# Designing a minibinder against PhnG

Our target was PhnG from Paenibacillus, a component of the bacterial carbon-phosphorus lyase system that breaks down phosphonates. The site lay mostly on its β-strands, with helices and loops at the margins.

Here is the target sequence: MSEKMSSRMQEYTVVLSELKMEDLMPWGNHIVQLGRVEEVNEPALGLVMMRAQESVQRHVFNVGELLISESTLAVDGVVGFGMVMGNALDKARIIAMIDAVHHNVELKWNDFREQFRIWMVQKEKELQERRQAEFEWIARTKVGVATIPVQ

And here is the 65-residue starting binder: RLTFSPEYRRAPGGSSTVVVAYPDDDDDDDDDDDDVRLRLNLVKVDPDGEPLRRFRAAVTVRLPR

This is the structural model for those sequences.
């Protein structure tokens, strides 16, 4: 359970970080209703400093700074962690709750974990379809801008 | 060719330990000259440096001129 669920949670976090709060709030609410949520640390912000080195002259330069939101909490005494790109402390909290539930071996959470897994399969599919549609939209927009009629 | 090195710095007031681990160089996910899409592993560690959790993130960065 723990190692398999930990690997599955790692894969979930890519999808969860791209979902809207409207999608995540019901799952967070569900956990609060079924279990006891306690903050372990205050949610916090961090930065990822992105540096690059070009291969010819080996110069190092800063490319950008990326904001990370972090949360550490416990659900029924089991600690969960949430980390997500951006200024999204509420999202980090919900991810931490989901993480805690997926590291809790108690049978009371089995139905939650199974319902969540099924929902994530659908959400992953929806995100893949959205990325394909966005790619096609960007390509059409570039063509539309470049095709101003000529005499 | 660019090699990317993310470094995590926690905002003041935090006490948790976080280590950012980088994927192998996969900086070719995006063909756009201005943008590079990267995959990152964010690793939460205990005080001894042992991994507690791993989080995957995808990010697009714009290269400076």

Every structure and binding outcome that follows came from computation, and none was checked by experiment.

The binder's first strand paired with a target strand through backbone hydrogen bonds, running from target Ser55 to Leu45, while its third and fourth strands laid side chains across the neighbouring surface. In each round, a script edited the best design so far, which I'll call the current lead. Edited residues always belong to the binder.

## The face of the sheet

Round one changed Leu40 to Trp and Phe55 to Asn, and was predicted to impair binding severely. Leu40 had rested on target Met50, and Phe55 had covered target Thr13, Phe81, Gly82 and Met83. The variant found no reliable placement. Asn may have been too small and polar for that patch, or Trp too bulky beside Met50, so we kept the starting design.

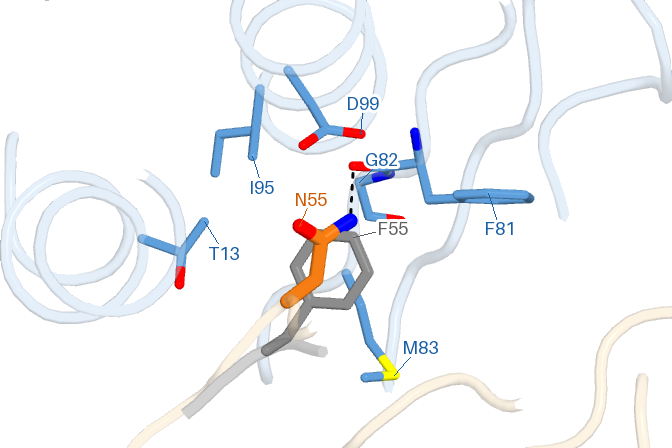
Phe55 to Asn near target Thr13, Phe81, Gly82 and Met83, with the old side chain gray, the new one orange and target residues blue. Each close-up shows one of several predicted models, with close polar atoms joined by dashes; only those that persist from model to model count as bonds in the text.

Round two, Ala57 to Phe, gave a predicted gain. Alanine had reached only target Met85, whereas the ring spread over Met83, Val84 and Met85. Binder Tyr8 and Leu42 also picked up target Val48. The larger side chain probably filled spare room over a hydrophobic surface, and this design became the current lead.

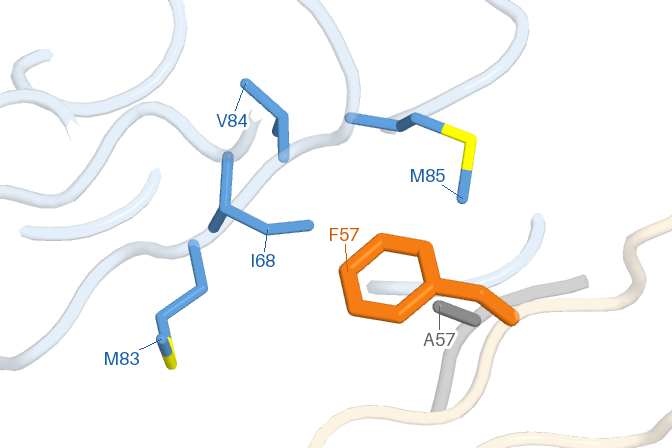
Ala57 to Phe, with target Ile68, Met83, Val84 and Met85.

## The paired strand and the loops

In round three, Tyr8 to Trp and Arg54 to His left predicted binding about the same. Trp covered target Gly46, Leu47, Val48, Ile68 and Met83 just as Tyr had, but lacked its hydrogen bond to Glu70. His, like Arg, leaned on target Gln10. This suggested that the ring mattered more than the hydroxyl at position 8. Neither edit was kept.

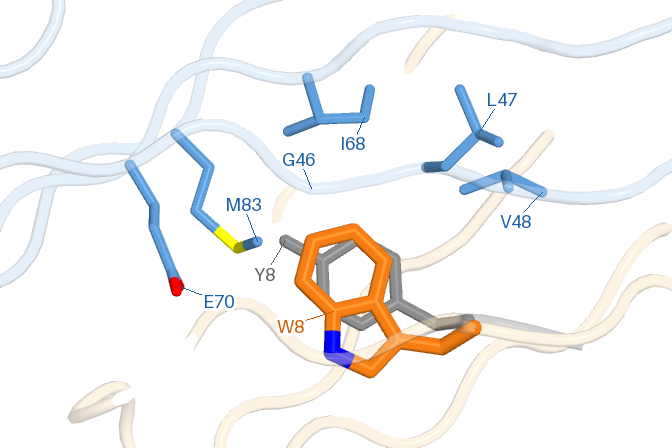
Tyr8 to Trp, with target Gly46, Leu47, Val48, Ile68, Glu70 and Met83.

Round four combined Gly14 to Pro, Glu50 to Arg and Pro51 to Val, with no real change in predicted binding. All three sat in loops and made no lasting contact with the target before or after, which may be why even a charge reversal went unnoticed. The current lead stayed.

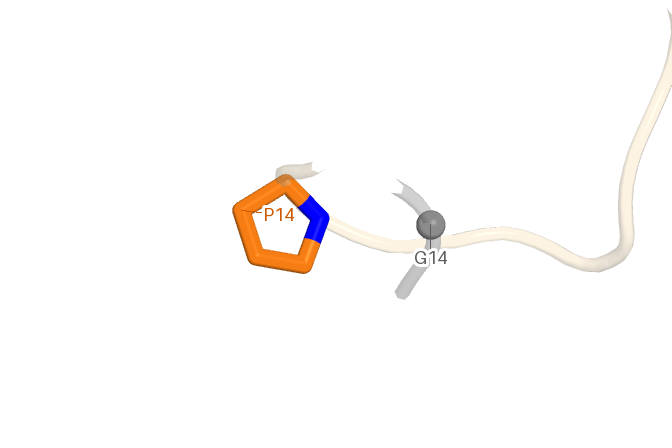
Gly14 to Pro, with the old binder laid onto the new pose and no target residue near enough to draw.

Glu7 to Ile and Ala11 to Gly, in round five, were also predicted to be roughly neutral. Position 7 gave up a salt bridge to target Arg51 but kept its backbone hydrogen bond with Met49. Position 11 only grazed target Leu45 either way. The strand pairing apparently did not need that salt bridge, and we carried neither edit forward.

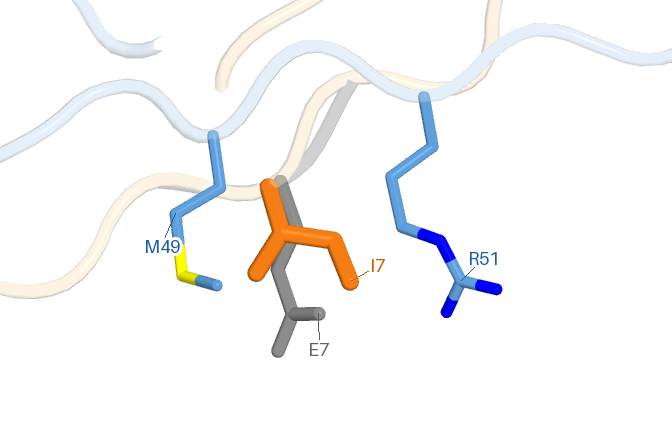
Glu7 to Ile, beside target Met49 and Arg51.

## The amino terminus and the surface around target Glu70

Round six changed only Leu2 to Asn, and the predicted loss was large. Leu2, at the start of the first strand, had lain against target Glu54 and Phe61. With Asn, the binder had no dependable pose. The two side chains are similar in size, so the likely trouble was a polar amide replacing the hydrocarbon that covered Phe61. We kept Leu.

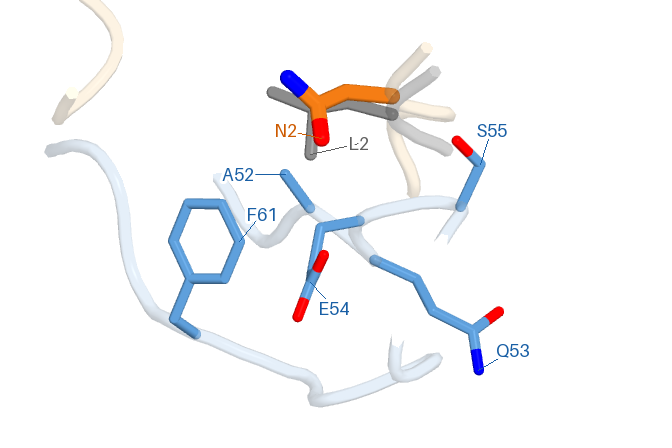
Leu2 to Asn, with target Ala52, Gln53, Glu54, Ser55 and Phe61.

Round seven made Tyr8 to Arg, Ser15 to Gly and Leu52 to Ile, and was expected to give a much weaker binder. Tyr8 had occupied the largely nonpolar patch around target Val48, Ile68 and Met83. Leu52 had touched target Phe81, while Ser15 had no stable partner. No convincing complex emerged, and the set was dropped. A charge in place of the ring was my main suspect, though these edits were not separated.

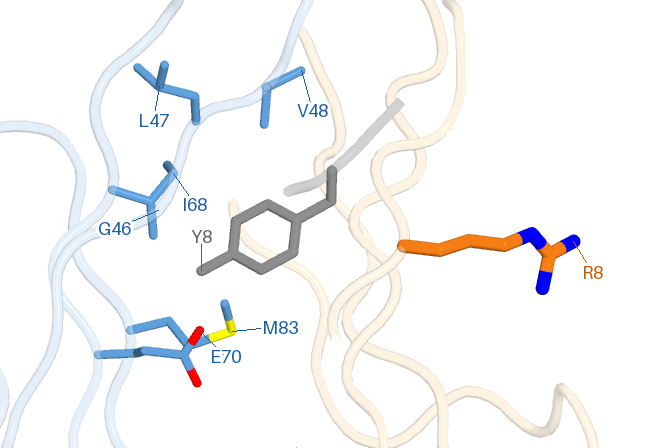
Tyr8 to Arg, laid onto the earlier pose, with target Gly46, Leu47, Val48, Ile68, Glu70 and Met83.

In round eight, Lys44 to Asp and Arg53 to Leu brought another large predicted loss. Lys44 had formed a salt bridge with target Glu70 and lain over Phe81 and Met83. Arg53 had packed against target Phe81, made a salt bridge with Asp99, and hydrogen-bonded to His103 and the backbone of Val79. The discarded variant could not be placed with confidence. Asp may have repelled Glu70, and Leu could supply none of arginine's polar bonds.

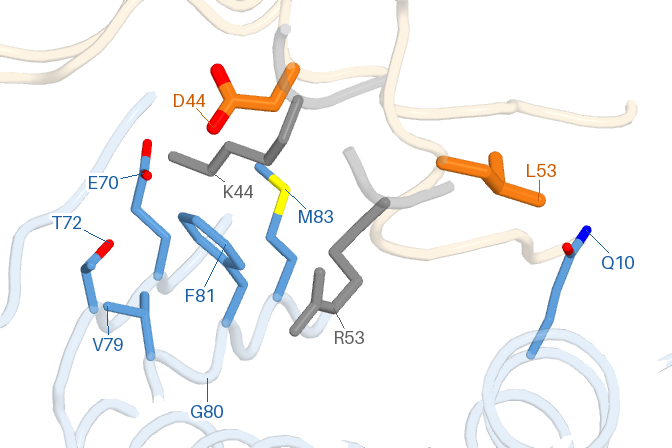
Arg53 to Leu and Lys44 to Asp, laid onto the earlier pose, with target residues including Glu70, Val79, Phe81 and Met83.

Round nine, with Leu2 to Ile, Gly13 to Met and Arg62 to Trp, was predicted to impair binding. Ile touched target Ala52 but let go of Glu54 and Phe61. Met13, in a loop, merely brushed target Asn41, and position 62 stayed at the fringe of target Val63. Perhaps being hydrophobic was not enough at position 2, and the side chain also had to reach Phe61. The current lead held.

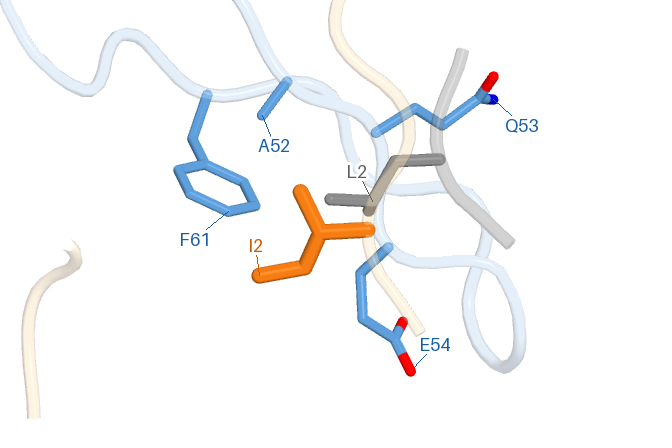
Leu2 to Ile, with target Ala52, Gln53, Glu54 and Phe61.

For round ten, the edits were Leu2 to Met, Arg10 to Leu and Leu42 to Phe, and predicted binding fell sharply. Met made no consistent target contact. Leu10 traded a salt bridge with target Glu70 for packing on Ile68, while Phe42 kept leucine's partners, target Val48, Ile68 and Met83. The pose shifted, with binder Tyr8 losing target Leu47 and Met83, and Arg9 losing its packing on Met49. Lost cover at position 2 or crowding by Phe42 could have contributed. We kept none of them.

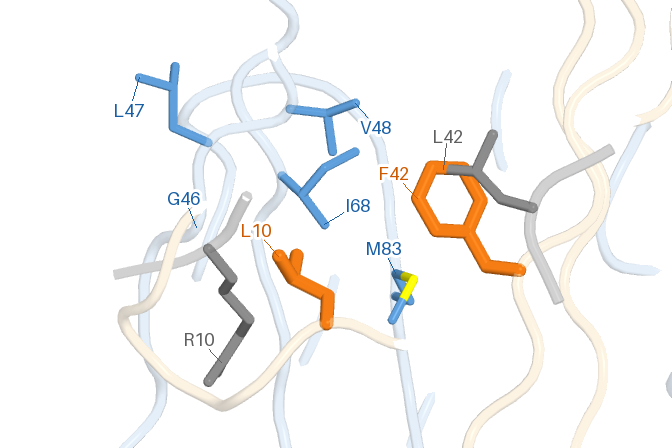
Arg10 to Leu and Leu42 to Phe, with the old binder laid onto the new pose beside target Gly46, Leu47, Val48, Ile68 and Met83.

Round eleven changed Arg1 to Gly, Leu2 to Trp and Pro6 to Ala, and was predicted to improve binding. Trp retained target Glu54 and Phe61 and added Ala52 and Gln53. Gly1 preserved the backbone pairing with target Ser55, and Ala6, like Pro, rested on Met50. Elsewhere, binder Val59 and Val61 gained target Met50 as Phe4 lost it, while Leu42 left Ile68 and Val59 left Met85. The broad indole was a plausible contributor, although replacing proline may also have suited the strand. All three edits entered the current lead.

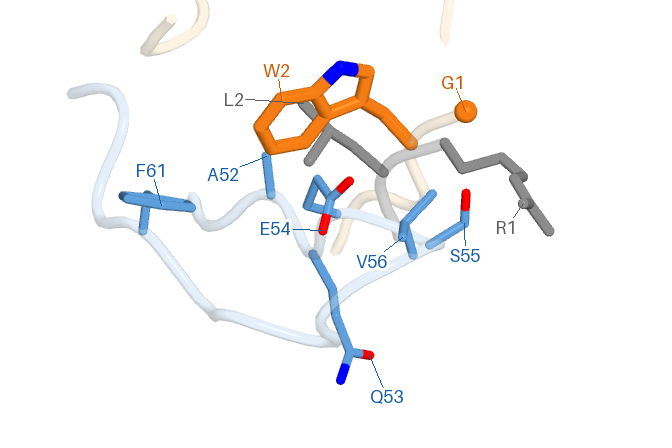
Leu2 to Trp and Arg1 to Gly, with target Ala52, Gln53, Glu54, Ser55, Val56 and Phe61.

Round twelve, Arg10 to Ser with Lys44 to Val, produced a further predicted gain. Both salt bridges to target Glu70 disappeared, as did binder Tyr8's packing against it. Ser10 only skimmed the target, and Val44 kept Phe81 but not Met83. In exchange, binder Ala11 paired with the backbone of target Leu45, Gly13 hydrogen-bonded to Asn41, and Glu7 packed on Met49. The shorter side chains may have let the loop settle closer. Both edits joined the current lead.

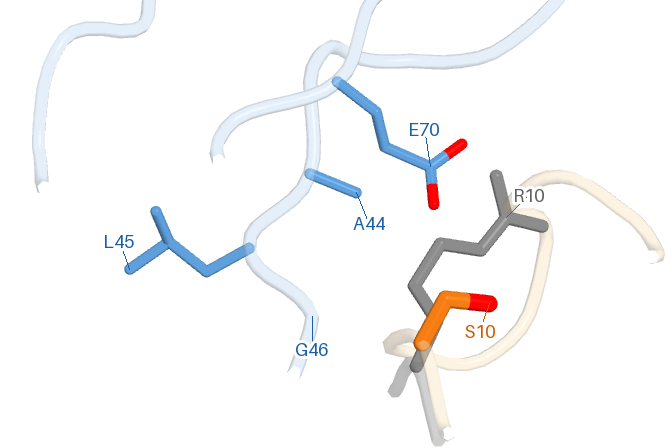
Arg10 to Ser, with target Ala44, Leu45, Gly46 and Glu70.

## Around target Ala52, Met50 and Met83

Round thirteen tried Phe4 to Glu, Gly14 to Ser and Ala58 to Tyr, and was expected to be a far weaker binder. Phe4 had packed on target Ala52, whereas Glu hardly reached Ala52 or Arg51. Positions 14 and 58 remained marginal. Binder Glu7 lost its packing on target Met49, and Ser15 lost a backbone hydrogen bond to Glu70. Swapping a nonpolar ring for a charge seemed the likeliest cause, and the current lead stood.

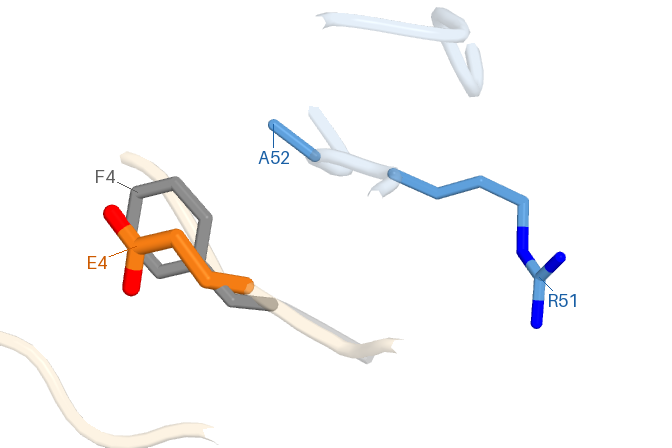
Phe4 to Glu, beside target Arg51 and Ala52.

Phe4 to Ala, Ala6 to Met and Leu40 to Pro made up round fourteen, a large predicted loss. Ala4 fell short of packing on target Ala52. Met6 added target Val48 to Met50, but Pro40 gave up leucine's hold on both. Smaller contacts shuffled elsewhere, and binder Leu52 left target Phe81. Proline lacks a backbone NH and may have disrupted the third strand, on top of the missing ring at position 4. The edits were set aside.

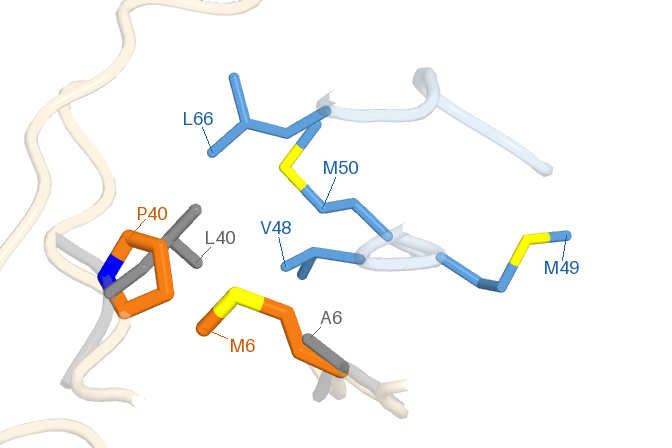
Ala6 to Met and Leu40 to Pro, with target Val48, Met49, Met50 and Leu66.

Round fifteen introduced Gly14 to Pro, Phe55 to Tyr and Pro64 to Thr, and was predicted to impair binding greatly. Tyr kept all of phenylalanine's partners and added a hydrogen bond to the backbone of target Phe81. However, Thr64 no longer touched target Phe61, and Pro14 drew away from Asn41 and Glu70. The Gly13 bond to target Asn41 went too, along with Ala6's contact with Met50 and Glu7's salt bridge. Pro14 had been tolerated in round four, but the loop now touched the target and may have become more sensitive. Nothing was carried forward.

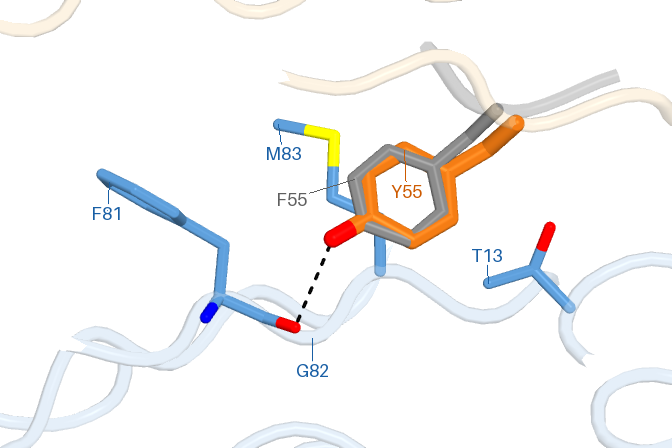
Phe55 to Tyr, with target Thr13, Phe81, Gly82 and Met83.

In round sixteen, Ala6 to Val, Arg56 to Gly and Phe57 to Ile led to a steep predicted loss. Val6 still met target Met50, and Gly56 made a backbone hydrogen bond to Thr13 where Arg had only brushed Gln10. But Ile57 kept just target Met85, surrendering Ile68, Met83 and Val84. The pose moved, and binder Leu38 and Leu42 came off target Met50 and Val48, respectively. Ile probably could not cover the ring's footprint, and glycine may have loosened the strand. The current lead remained.

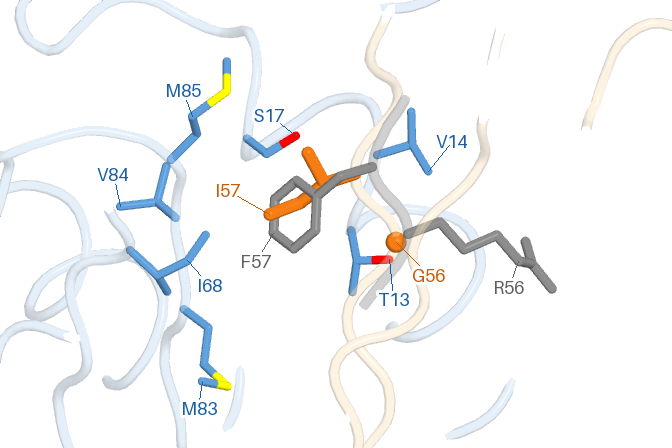
Phe57 to Ile and Arg56 to Gly, with target residues including Thr13, Ile68, Met83, Val84 and Met85.

Round seventeen paired Glu7 to Asp and Phe55 to Tyr with Phe57 to Asn, and this too was expected to bind far more weakly. Asp7 kept its backbone bond with target Met49 but lost the packing there and the salt bridge to Arg51. Tyr55 again bonded to the backbone of target Phe81. Asn57 touched only target Met85, and binder Leu38 and Leu42 again lost their contacts with Met50 and Val48. The recurring pattern pointed toward the missing ring at position 57, though Tyr55 could have shared the blame. These edits were dropped.

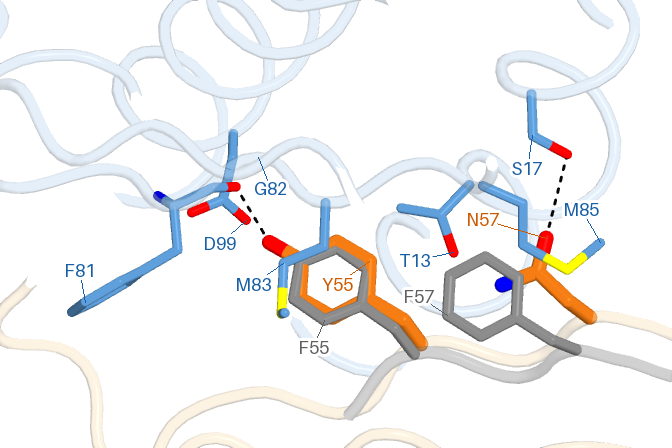
Phe55 to Tyr and Phe57 to Asn, with target residues including Thr13, Phe81, Gly82, Met83 and Met85.

## The whole interface

The best design came from round twelve and carried Arg1 to Gly, Leu2 to Trp, Pro6 to Ala, Arg10 to Ser, Lys44 to Val and Ala57 to Phe. Its interface was modelled with confidence, and it was expected to be a much stronger binder than the starting design.

Here is its sequence: GWTFSAEYRSAPGGSSTVVVAYPDDDDDDDDDDDDVRLRLNLVVVDPDGEPLRRFRFAVTVRLPR

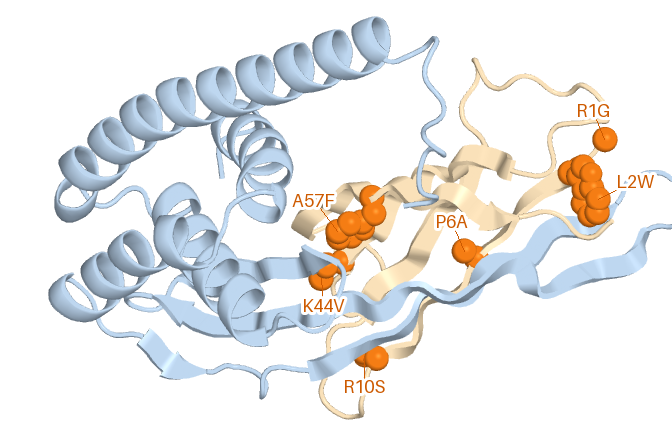
The final complex, with the target pale blue, the binder pale orange and side chains that differ from the start as orange spheres.

So what did this target want? The predictions favored a strand paired along target Leu45 to Ser55, backed by broad nonpolar side chains. On the binder, that meant Trp2 reaching target Phe61, Phe4 over Ala52, an aromatic ring at position 8 over Val48 and Ile68, Phe55 over Phe81 and Gly82, and Phe57 across Met83 to Met85. Leu40 and Leu42 filled in around target Val48, and Arg53 tied the edge to Asp99 and His103. The clearest evidence concerned positions 2 and 57, the only ones edited alone.

The predictions also favored the short pairing of Ser10 and Val44 over salt bridges to target Glu70. They went against designs that shrank the aromatic anchors or made them polar, lost the reach to Phe61, put proline at position 40, or combined an acid at position 44 with the loss of Arg53.